Reading the interface between a nanobody and Veg protein

The target is Veg protein from an unclassified Mycoplasma, and the sequence used may represent one domain of it.

Target sequence: MNITKIKNMLEENASKNVRFKFNGNRNQTEEFNGKIINTYKYLFVVKPNDTGIKRSFTYTDILIGNLEIHFED

The binder is a nanobody, a single antibody domain with binding loops CDR1, CDR2 and CDR3. Numbering runs sequentially along each chain and follows no antibody scheme.

Starting design: QVQLQESGGGLVQAGGSLRLSCAVSGSFSIIFEVDWYRQAPGKQRELVASLPDDGGTDYADSVKGRFTITRDNAKNTVYLQMNSLKPEDTAVYYCHAFGIPSLRNLEAVDYWGQGTQVTVSS

Predicted structure:
């Protein structure tokens, strides 16, 4: 998987309600449901359902497993 | 370092208008989106208006038709025009931006301003 394929996957799933699992805080895990709102050149923006406060991540965060996205119905 | 500086807050009568500014300054950063949030005392911070890089604006239902977000790229400034203000609009207003610090550092960073107080009297 490379950065371009990750960006394309996120663009194809934009605005779907999905589950995020973030592992980037020294083995502290954070999970939330939300939507991918925008996919920019270097970063993308998500909106958690519970807080409504947008967050950004890089495509590298997915590549290295710091952020997992689960596309569930 | 990138700084977001809000200005334009103040005291205004209900039905009045204010225009908030969010000036982006500092070190090299590429900014992809600037949003406005607000927080009333004892309440959660809430999204008010969004201005993505593609120009598709979005607004909270409570402000639709009354608030307008715009950008002046030459001045590196985002504006929130607030019309028909209500006492319920009383809050500290924050601008928030997403970007990267530089082309040498491709890590996602979000930036917050210090906030500007808006008080709407009845």
């Amino acid at each position: 998987m490379n950065i371009t394929k990750i960006k394309n996957m996120l663009e194809e799933n934009a605005s779907k309600n999905v589950r995020f699992k973030f592992n980037g805080n020294r083995n502290q895990t954070e999970e939330f449901n939300g939507k991918i709102i925008n996919t920019y050149k270097y970063l993308f923006v998500v909106k958690p359902n519970d807080t409504g406060i947008k967050r950004s991540f890089t495509y590298t965060d997915i590549l290295i497993g710091n952020l997992e996205i689960h596309f569930e119905d | 370092q990138v700084q977001l500086q809000e200005s334009g807050g103040g005291l205004v009568q209900a039905g009045g208008s204010l225009r908030l500014s969010c000036a982006v300054s500092g070190s090299f950063s590429i900014i992809f989106e600037v949003d406005w949030y607000r927080q009333a005392p004892g309440k959660q911070r809430e999204l008010v208006a969004s201005l993505p890089d593609d120009g598709g604006t979005d607004y909270a239902d409570s402000v639709k038709g009354r608030f307008t977000i715009t950008r002046d790229n030459a001045k590196n400034t985002v504006y929130l025009q607030m019309n028909s203000l209500k006492p319920e609009d009383t809050a500290v207003y924050y601008c928030h931006a997403f970007g990267i610090p530089s082309l040498r550092n491709l890590e996602a960073v979000d930036y917050w301003g210090q906030g500007t107080q808006v008080t709407v009297s009845s």

The site spans strands and loops of the target. It offers the aromatic rings of Tyr40 and Tyr42, nonpolar Leu43, Val45 and Ile53, polar Asn38, Ser56 and Thr58, and positively charged Lys54.

All structures and outcomes here are predictions from a structural model, unverified by experiment. Each round mutates the binder and compares it with the baseline, the best design so far.

Q: Up, down or flat: where does Phe98Thr+Val109Lys send predicted binding?

A: Flat. In CDR3, Phe98 lies against the target's Val45, Lys54, Arg55 and Ser56. Threonine gives up that packing but hydrogen-bonds to Ser56, as binder Asp110 now does too. Position 109 only grazes Ser56 either way. Polar bonds may offset the lost ring, and the starting design remains the baseline.

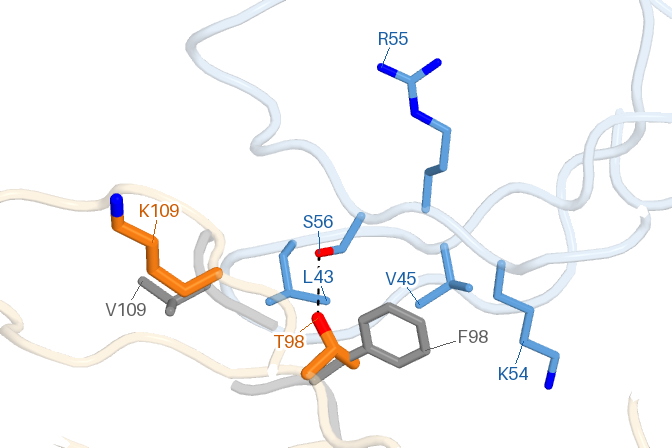
Phe98Thr+Val109Lys near target Val45, Lys54 and Ser56, with old side chains gray, new ones orange and target residues blue. Dashes in these pictures mark polar contacts in a single prediction; the text counts only contacts that most of the models share.

Q: Does Phe32Tyr+Leu106Met+Glu107Asp help or harm modelled binding?

A: Neither, really. In CDR1, Tyr32 still rests on target Tyr40 and Leu43, but trades packing against Tyr42 for a hydrogen bond to its backbone. In CDR3, Met106 meets Tyr42 as leucine did, Asp107 stays marginal, and Leu103 loses Tyr42. These conservative swaps are not kept.

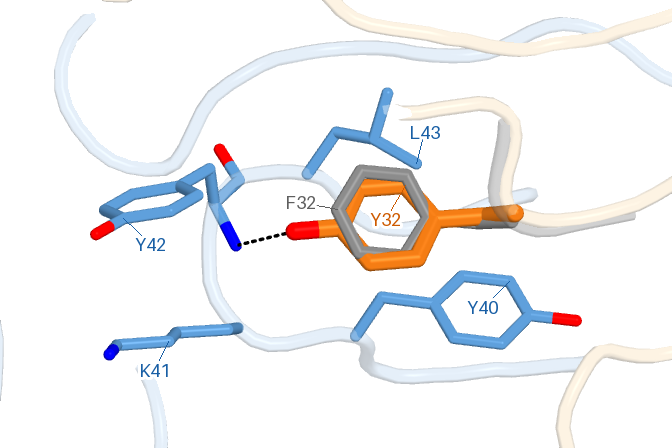
Phe32Tyr beside target Tyr40, Tyr42 and Leu43.

Q: What would you expect Leu103Gly+Ala108Ser to do to binding strength?

A: Probably nothing. Glycine removes a CDR3 contact with target Tyr42, while Ser108 gains a hydrogen bond to target Ser56 and loses Phe57. Either Leu103 contributes little or the changes cancel. The baseline stands.

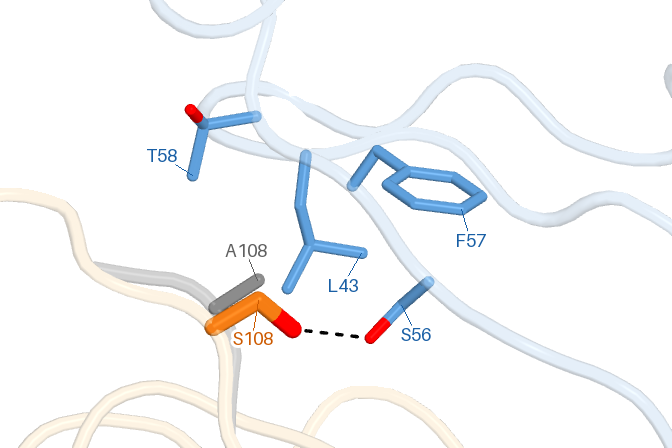
Ala108Ser near target Leu43, Ser56 and Phe57.

Q: Does Phe32Ala+Pro101Glu make this a better binder in the model?

A: Yes, it does, and it becomes the baseline. Ala32 retains target Tyr40 and Leu43 but no longer reaches Tyr42. Position 101 in CDR3 has no lasting target contact before or after, and binder Phe98 and Ala108 lose some packing. The contacts do not explain the gain, and neither mutation can claim it alone.

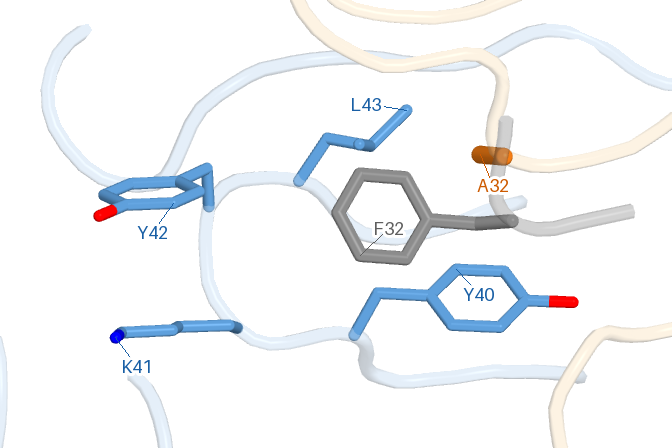
Phe32Ala beside target Tyr40, Tyr42 and Leu43.

Q: Does Glu33Met+Asp53Glu leave predicted binding unchanged?

A: No, it falls sharply, and the pair is dropped. Glu33 in CDR1 hydrogen-bonds to target Tyr40 and forms a salt bridge, a pairing of opposite charges, with Lys54. Uncharged methionine touches both but makes neither bond. In CDR2, position 53 also loses its backbone hydrogen bond to Tyr40. The missing polar bonds are the likely cost.

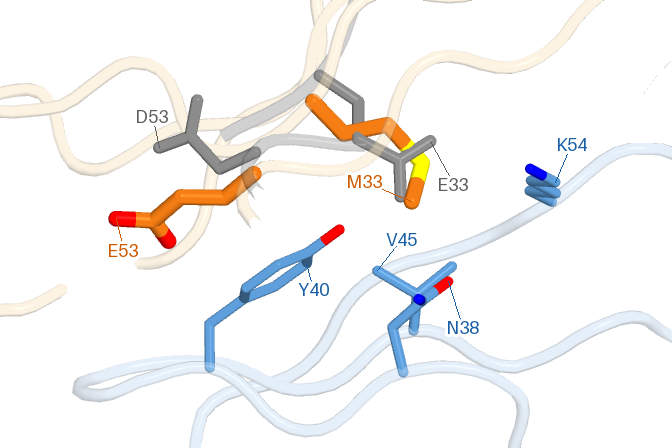
Glu33Met+Asp53Glu near target Tyr40 and Lys54.

Q: Is modelled binding up, down or flat with Pro52Ser+Leu106Ile?

A: Up, and both mutations join the baseline. Pro52 in CDR2 only brushes target Asn38 and Tyr40, whereas serine settles against Tyr40. Ile106 keeps the Tyr42 contact, and binder Ala108 regains target Ser56. Removing proline's backbone constraint may let CDR2 sit better, though isoleucine could also contribute.

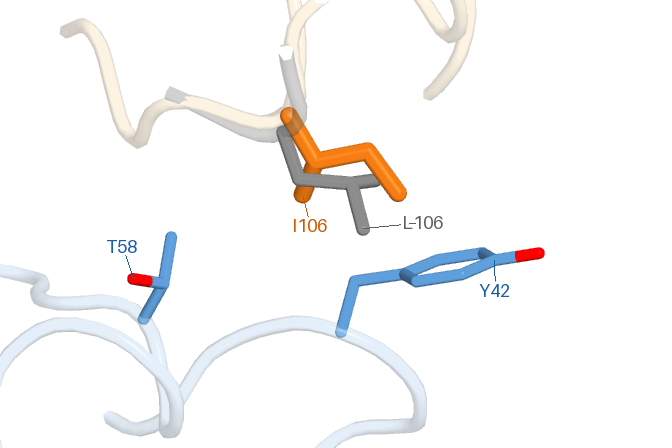
Leu106Ile near target Tyr42 and Thr58.

Q: Is Ala32Met+Leu103Ile+Val109Ser predicted to help or harm?

A: It harms, so the baseline stays. Met32 reaches target Tyr42 as well as Tyr40 and Leu43, but binder Ile100 loses Leu43. Ile103 keeps Tyr42, and Ser109 stays peripheral. Methionine may disturb its neighbour's fit, so an added contact need not be a gain.

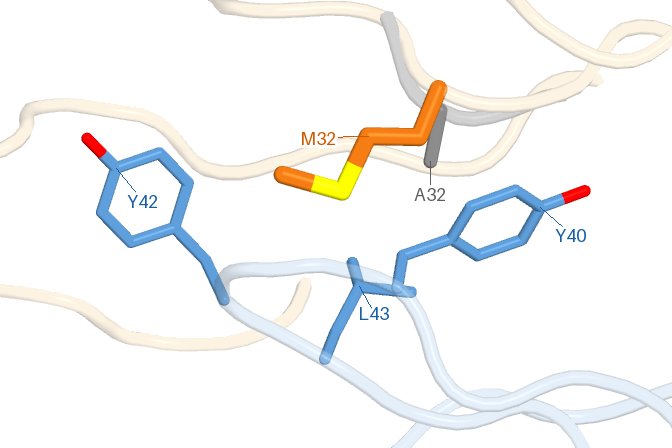
Ala32Met among target Tyr40, Tyr42 and Leu43.

Q: What effect on binding would you expect from Ala32Thr+Glu33Tyr?

A: Probably a severe weakening, and the variant is discarded. The model cannot place it reliably, so its contacts are unknown. Threonine adds a branched, polar group where alanine met target Tyr40 and Leu43. Tyrosine lacks the charge that paired Glu33 with target Lys54, a plausible cause of the loss.

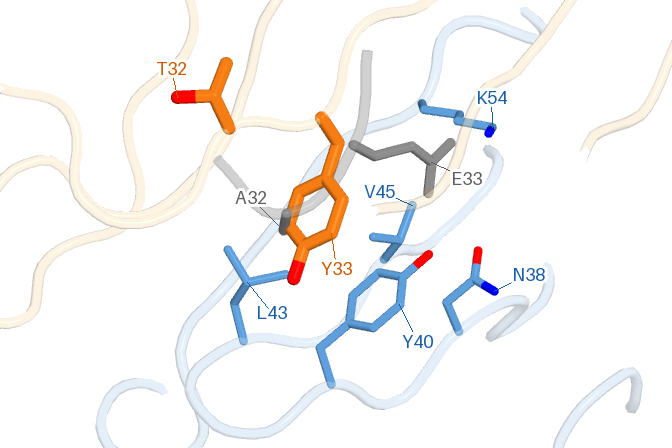
Ala32Thr+Glu33Tyr with target Tyr40, Leu43 and Lys54.

Q: Does the model find a better binder in Ser52Ala+Asp53Pro+Gly99Glu?

A: No, a much worse one, which is set aside. Ala52 slackens against target Tyr40 as Pro53 moves onto it, and Glu99 in CDR3, like glycine, only skims Leu43. In CDR1, Ile30 loses target Tyr42, and Ala32 loses Tyr40 and Leu43. Adding a proline and removing a glycine both restrict the backbone, which may displace the loops.

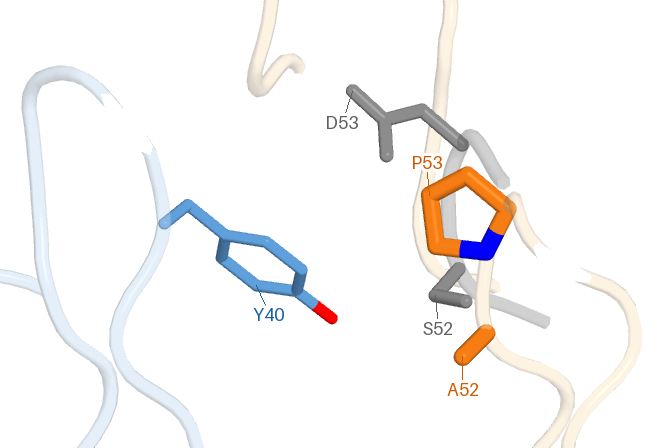
Ser52Ala+Asp53Pro beside target Tyr40.

Q: Is predicted binding the same after Ser50Asn+Ser52His?

A: No, it goes down, and neither is kept. His52 adds a hydrogen bond to target Tyr40, but Asn50, also in CDR2, loses the one serine made to Lys54. The small hydroxyl's bond to that lysine may be worth more than the new one.

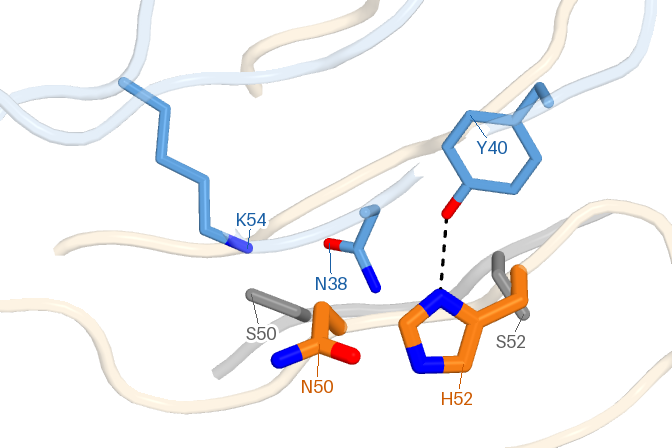
Ser50Asn+Ser52His near target Asn38, Tyr40 and Lys54.

Q: Up, down or flat: what is predicted for Glu33Gly+Gly99Asn?

A: Far down, so the baseline holds. No dependable placement emerges. Glycine has no side chain to reproduce Glu33's bonds with target Tyr40 and Lys54. Position 99, previously at the edge of target Leu43, again loses its glycine, so either mutation could be responsible.

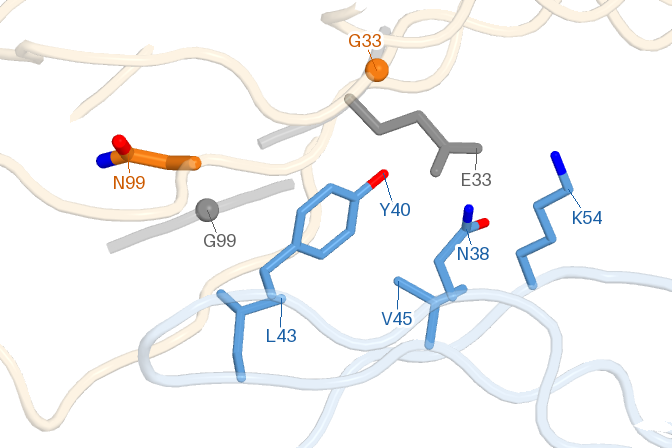
Glu33Gly+Gly99Asn with target Tyr40, Leu43 and Lys54.

Q: Does Ala32Tyr+Ser52Lys+Phe98Leu help or harm computed binding?

A: It helps, and all three enter the baseline. Tyr32 keeps target Tyr40 and Leu43 and hydrogen-bonds to the Tyr42 backbone. Lys52 lies along Tyr40 and bonds to Asn38, a job suited to its long hydrocarbon stem and polar tip. Leu98 releases target Ser56 but holds Val45 and Lys54. Binder Glu33 now bonds to Asn38 too. The wider polar network may explain the gain, but the credit cannot be divided.

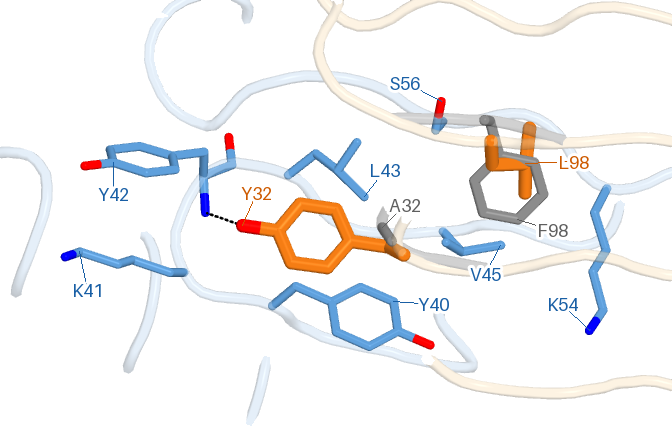
Ala32Tyr and Phe98Leu near target Tyr40, Tyr42, Leu43, Val45 and Lys54.

Q: How would you expect Lys52Phe+Leu98Asp+Ala108Leu to affect binding?

A: Probably weaken it greatly, and it goes no further. With no trustworthy bound structure, we can only infer why. Phe52 cannot hydrogen-bond to target Asn38, Asp98 puts a charge where leucine met nonpolar Val45, and Leu108 adds bulk where alanine fitted against Ser56 and Phe57.

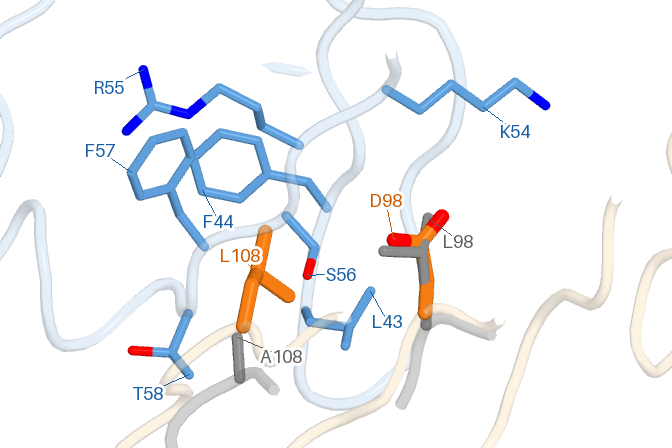
Leu98Asp and Ala108Leu laid onto the earlier design's pose, near target Lys54, Ser56 and Phe57.

Q: Is Ile30Ser+Tyr32Ala a better binder by prediction?

A: No, it is about the same, and the baseline is retained. Ser30 in CDR1 all but leaves target Tyr42, and Ala32 gives up the bond to its backbone while still touching Tyr40 and Leu43. Neither lost contact seems essential, which hints that the previous gain owed more to positions 52 and 98.

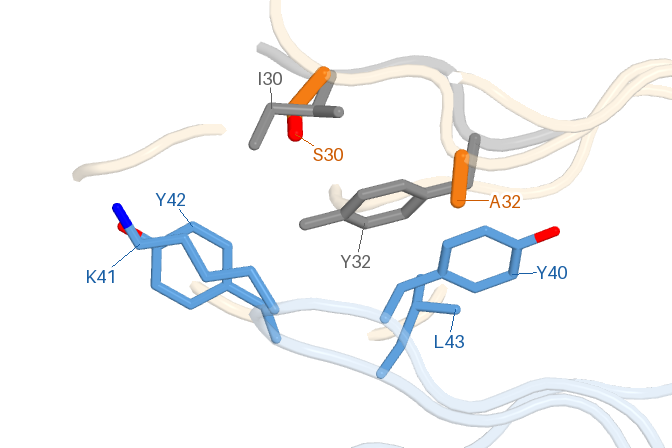
Ile30Ser+Tyr32Ala beside target Tyr40, Tyr42 and Leu43.

Q: Does Tyr32Val+Glu33Pro+Glu107Phe leave modelled binding where it was?

A: No, it drops steeply, and all three are rejected. Val32 loses the backbone bond to target Tyr42, and position 107 still scarcely meets Thr58. Pro33 touches Tyr40 but forfeits the bonds to Asn38, Tyr40 and Lys54. Since the Tyr42 bond has just looked dispensable, suspicion falls on position 33.

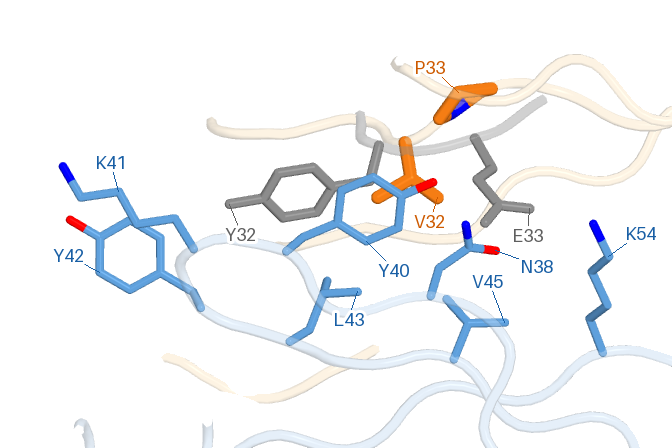
Tyr32Val and Glu33Pro near target Asn38, Tyr40, Tyr42 and Lys54.

Q: Does Glu33Tyr+Leu103Arg move predicted binding up, down or not at all?

A: Down, a long way, and the baseline stays. Tyr33 leans on target Val45 and Lys54 without any of glutamate's polar bonds. Arg103 leaves target Tyr42, as do binder Ile30 and Ile100. Glycine at 103 was tolerated earlier, so losing Glu33 is the likelier cause, although arginine's charge may add to it.

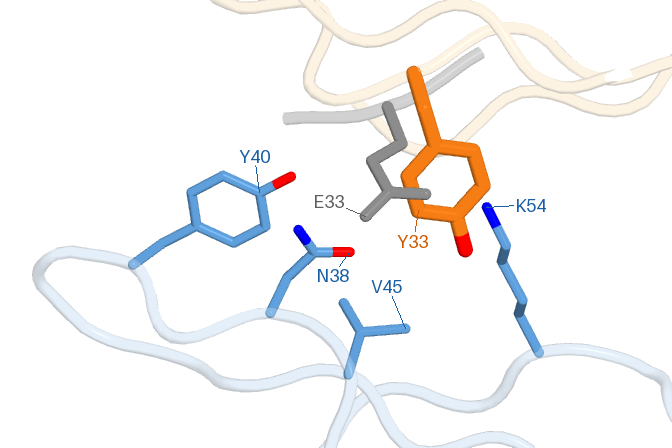
Glu33Tyr among target Asn38, Tyr40, Val45 and Lys54.

Q: Would Tyr32Phe+Glu33Tyr+Ile106Ser help or harm, according to the model?

A: Harm, heavily, so it is not carried forward. Its position on the target is uncertain. Phe32 lacks tyrosine's hydroxyl, Ser106 offers little nonpolar surface to target Tyr42, and Tyr33 again removes a negative charge beside Lys54. That last change is shared with other large losses.

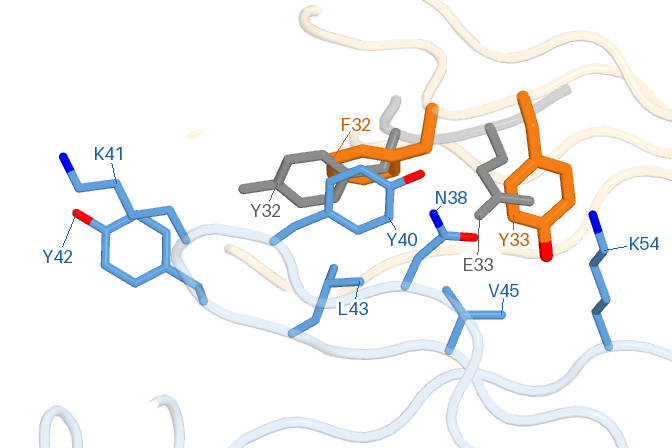
Tyr32Phe and Glu33Tyr with target Asn38, Tyr40, Tyr42 and Lys54.

Q: What would you expect of binding after Tyr32Phe+Leu98Phe+Ile106Leu?

A: Probably weaker, and the baseline is kept. All three restore starting residues. Phe32 exchanges the hydrogen bond to target Tyr42 for packing, Phe98 spreads onto Arg55 and Ser56, and Leu106 keeps Tyr42, while binder Ile30 loses it. Broader packing is not enough, and at least one of the replaced residues evidently suits this interface better.

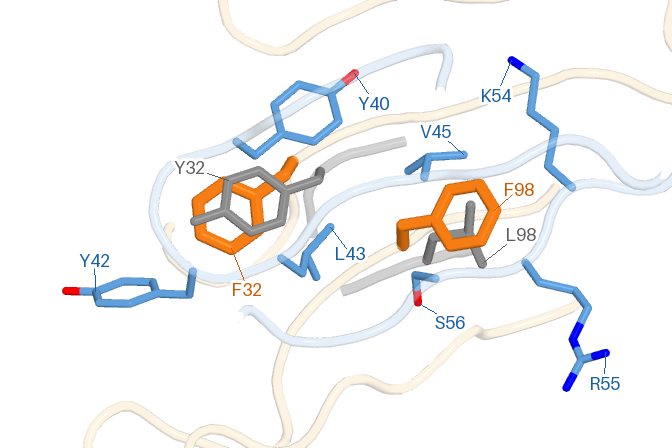
Tyr32Phe and Leu98Phe near target Tyr42, Val45, Arg55 and Ser56.

The best design overall is the baseline from round twelve, which differs from the start by Phe32Tyr+Pro52Lys+Phe98Leu+Pro101Glu+Leu106Ile. It is predicted to bind far better than the starting design, and its interface is modelled with confidence.

Final design: QVQLQESGGGLVQAGGSLRLSCAVSGSFSIIYEVDWYRQAPGKQRELVASLKDDGGTDYADSVKGRFTITRDNAKNTVYLQMNSLKPEDTAVYYCHALGIESLRNIEAVDYWGQGTQVTVSS

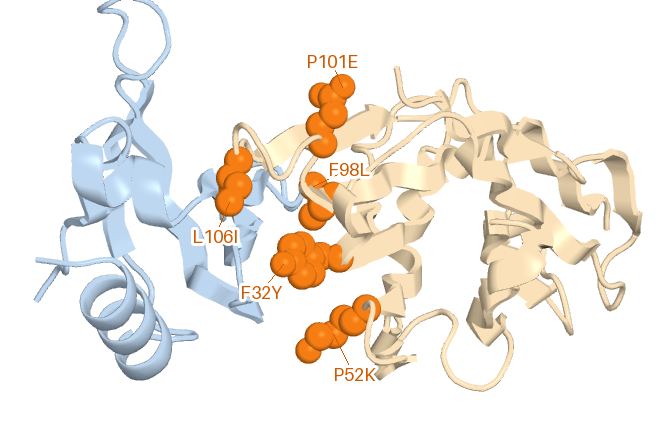
The whole final complex, with the target pale blue, the binder pale orange and side chains that differ from the start as orange spheres.

So what does this target want? Above all, the predictions favor polar partners for its Lys54, Tyr40 and Asn38. Binder Glu33 serves all three, and every variant replacing it fares far worse, though it is never changed alone. Asp35 and Ser50 also engage Lys54, while a long, polar-tipped Lys52 spans Tyr40 and Asn38.

Around that center, the predictions favor moderately sized nonpolar side chains: Leu98 against target Val45, Ile100 against Tyr42 and Leu43, Ile106 against Tyr42, and a small residue at 108 by Ser56. Framework Tyr37, Arg45 and Trp112 cover target Ile53, though none is tested. Position 32 accepts tyrosine or alanine, positions 30 and 103 seem forgiving, and the role of Glu101 remains unexplained.

The predictions argue against trading the charge at 33 for packing. More tentatively, since these changes come in combinations, they discourage enlarging Ser50, replacing Gly99, and putting proline at 53, an acid at 98 or bulk at 108.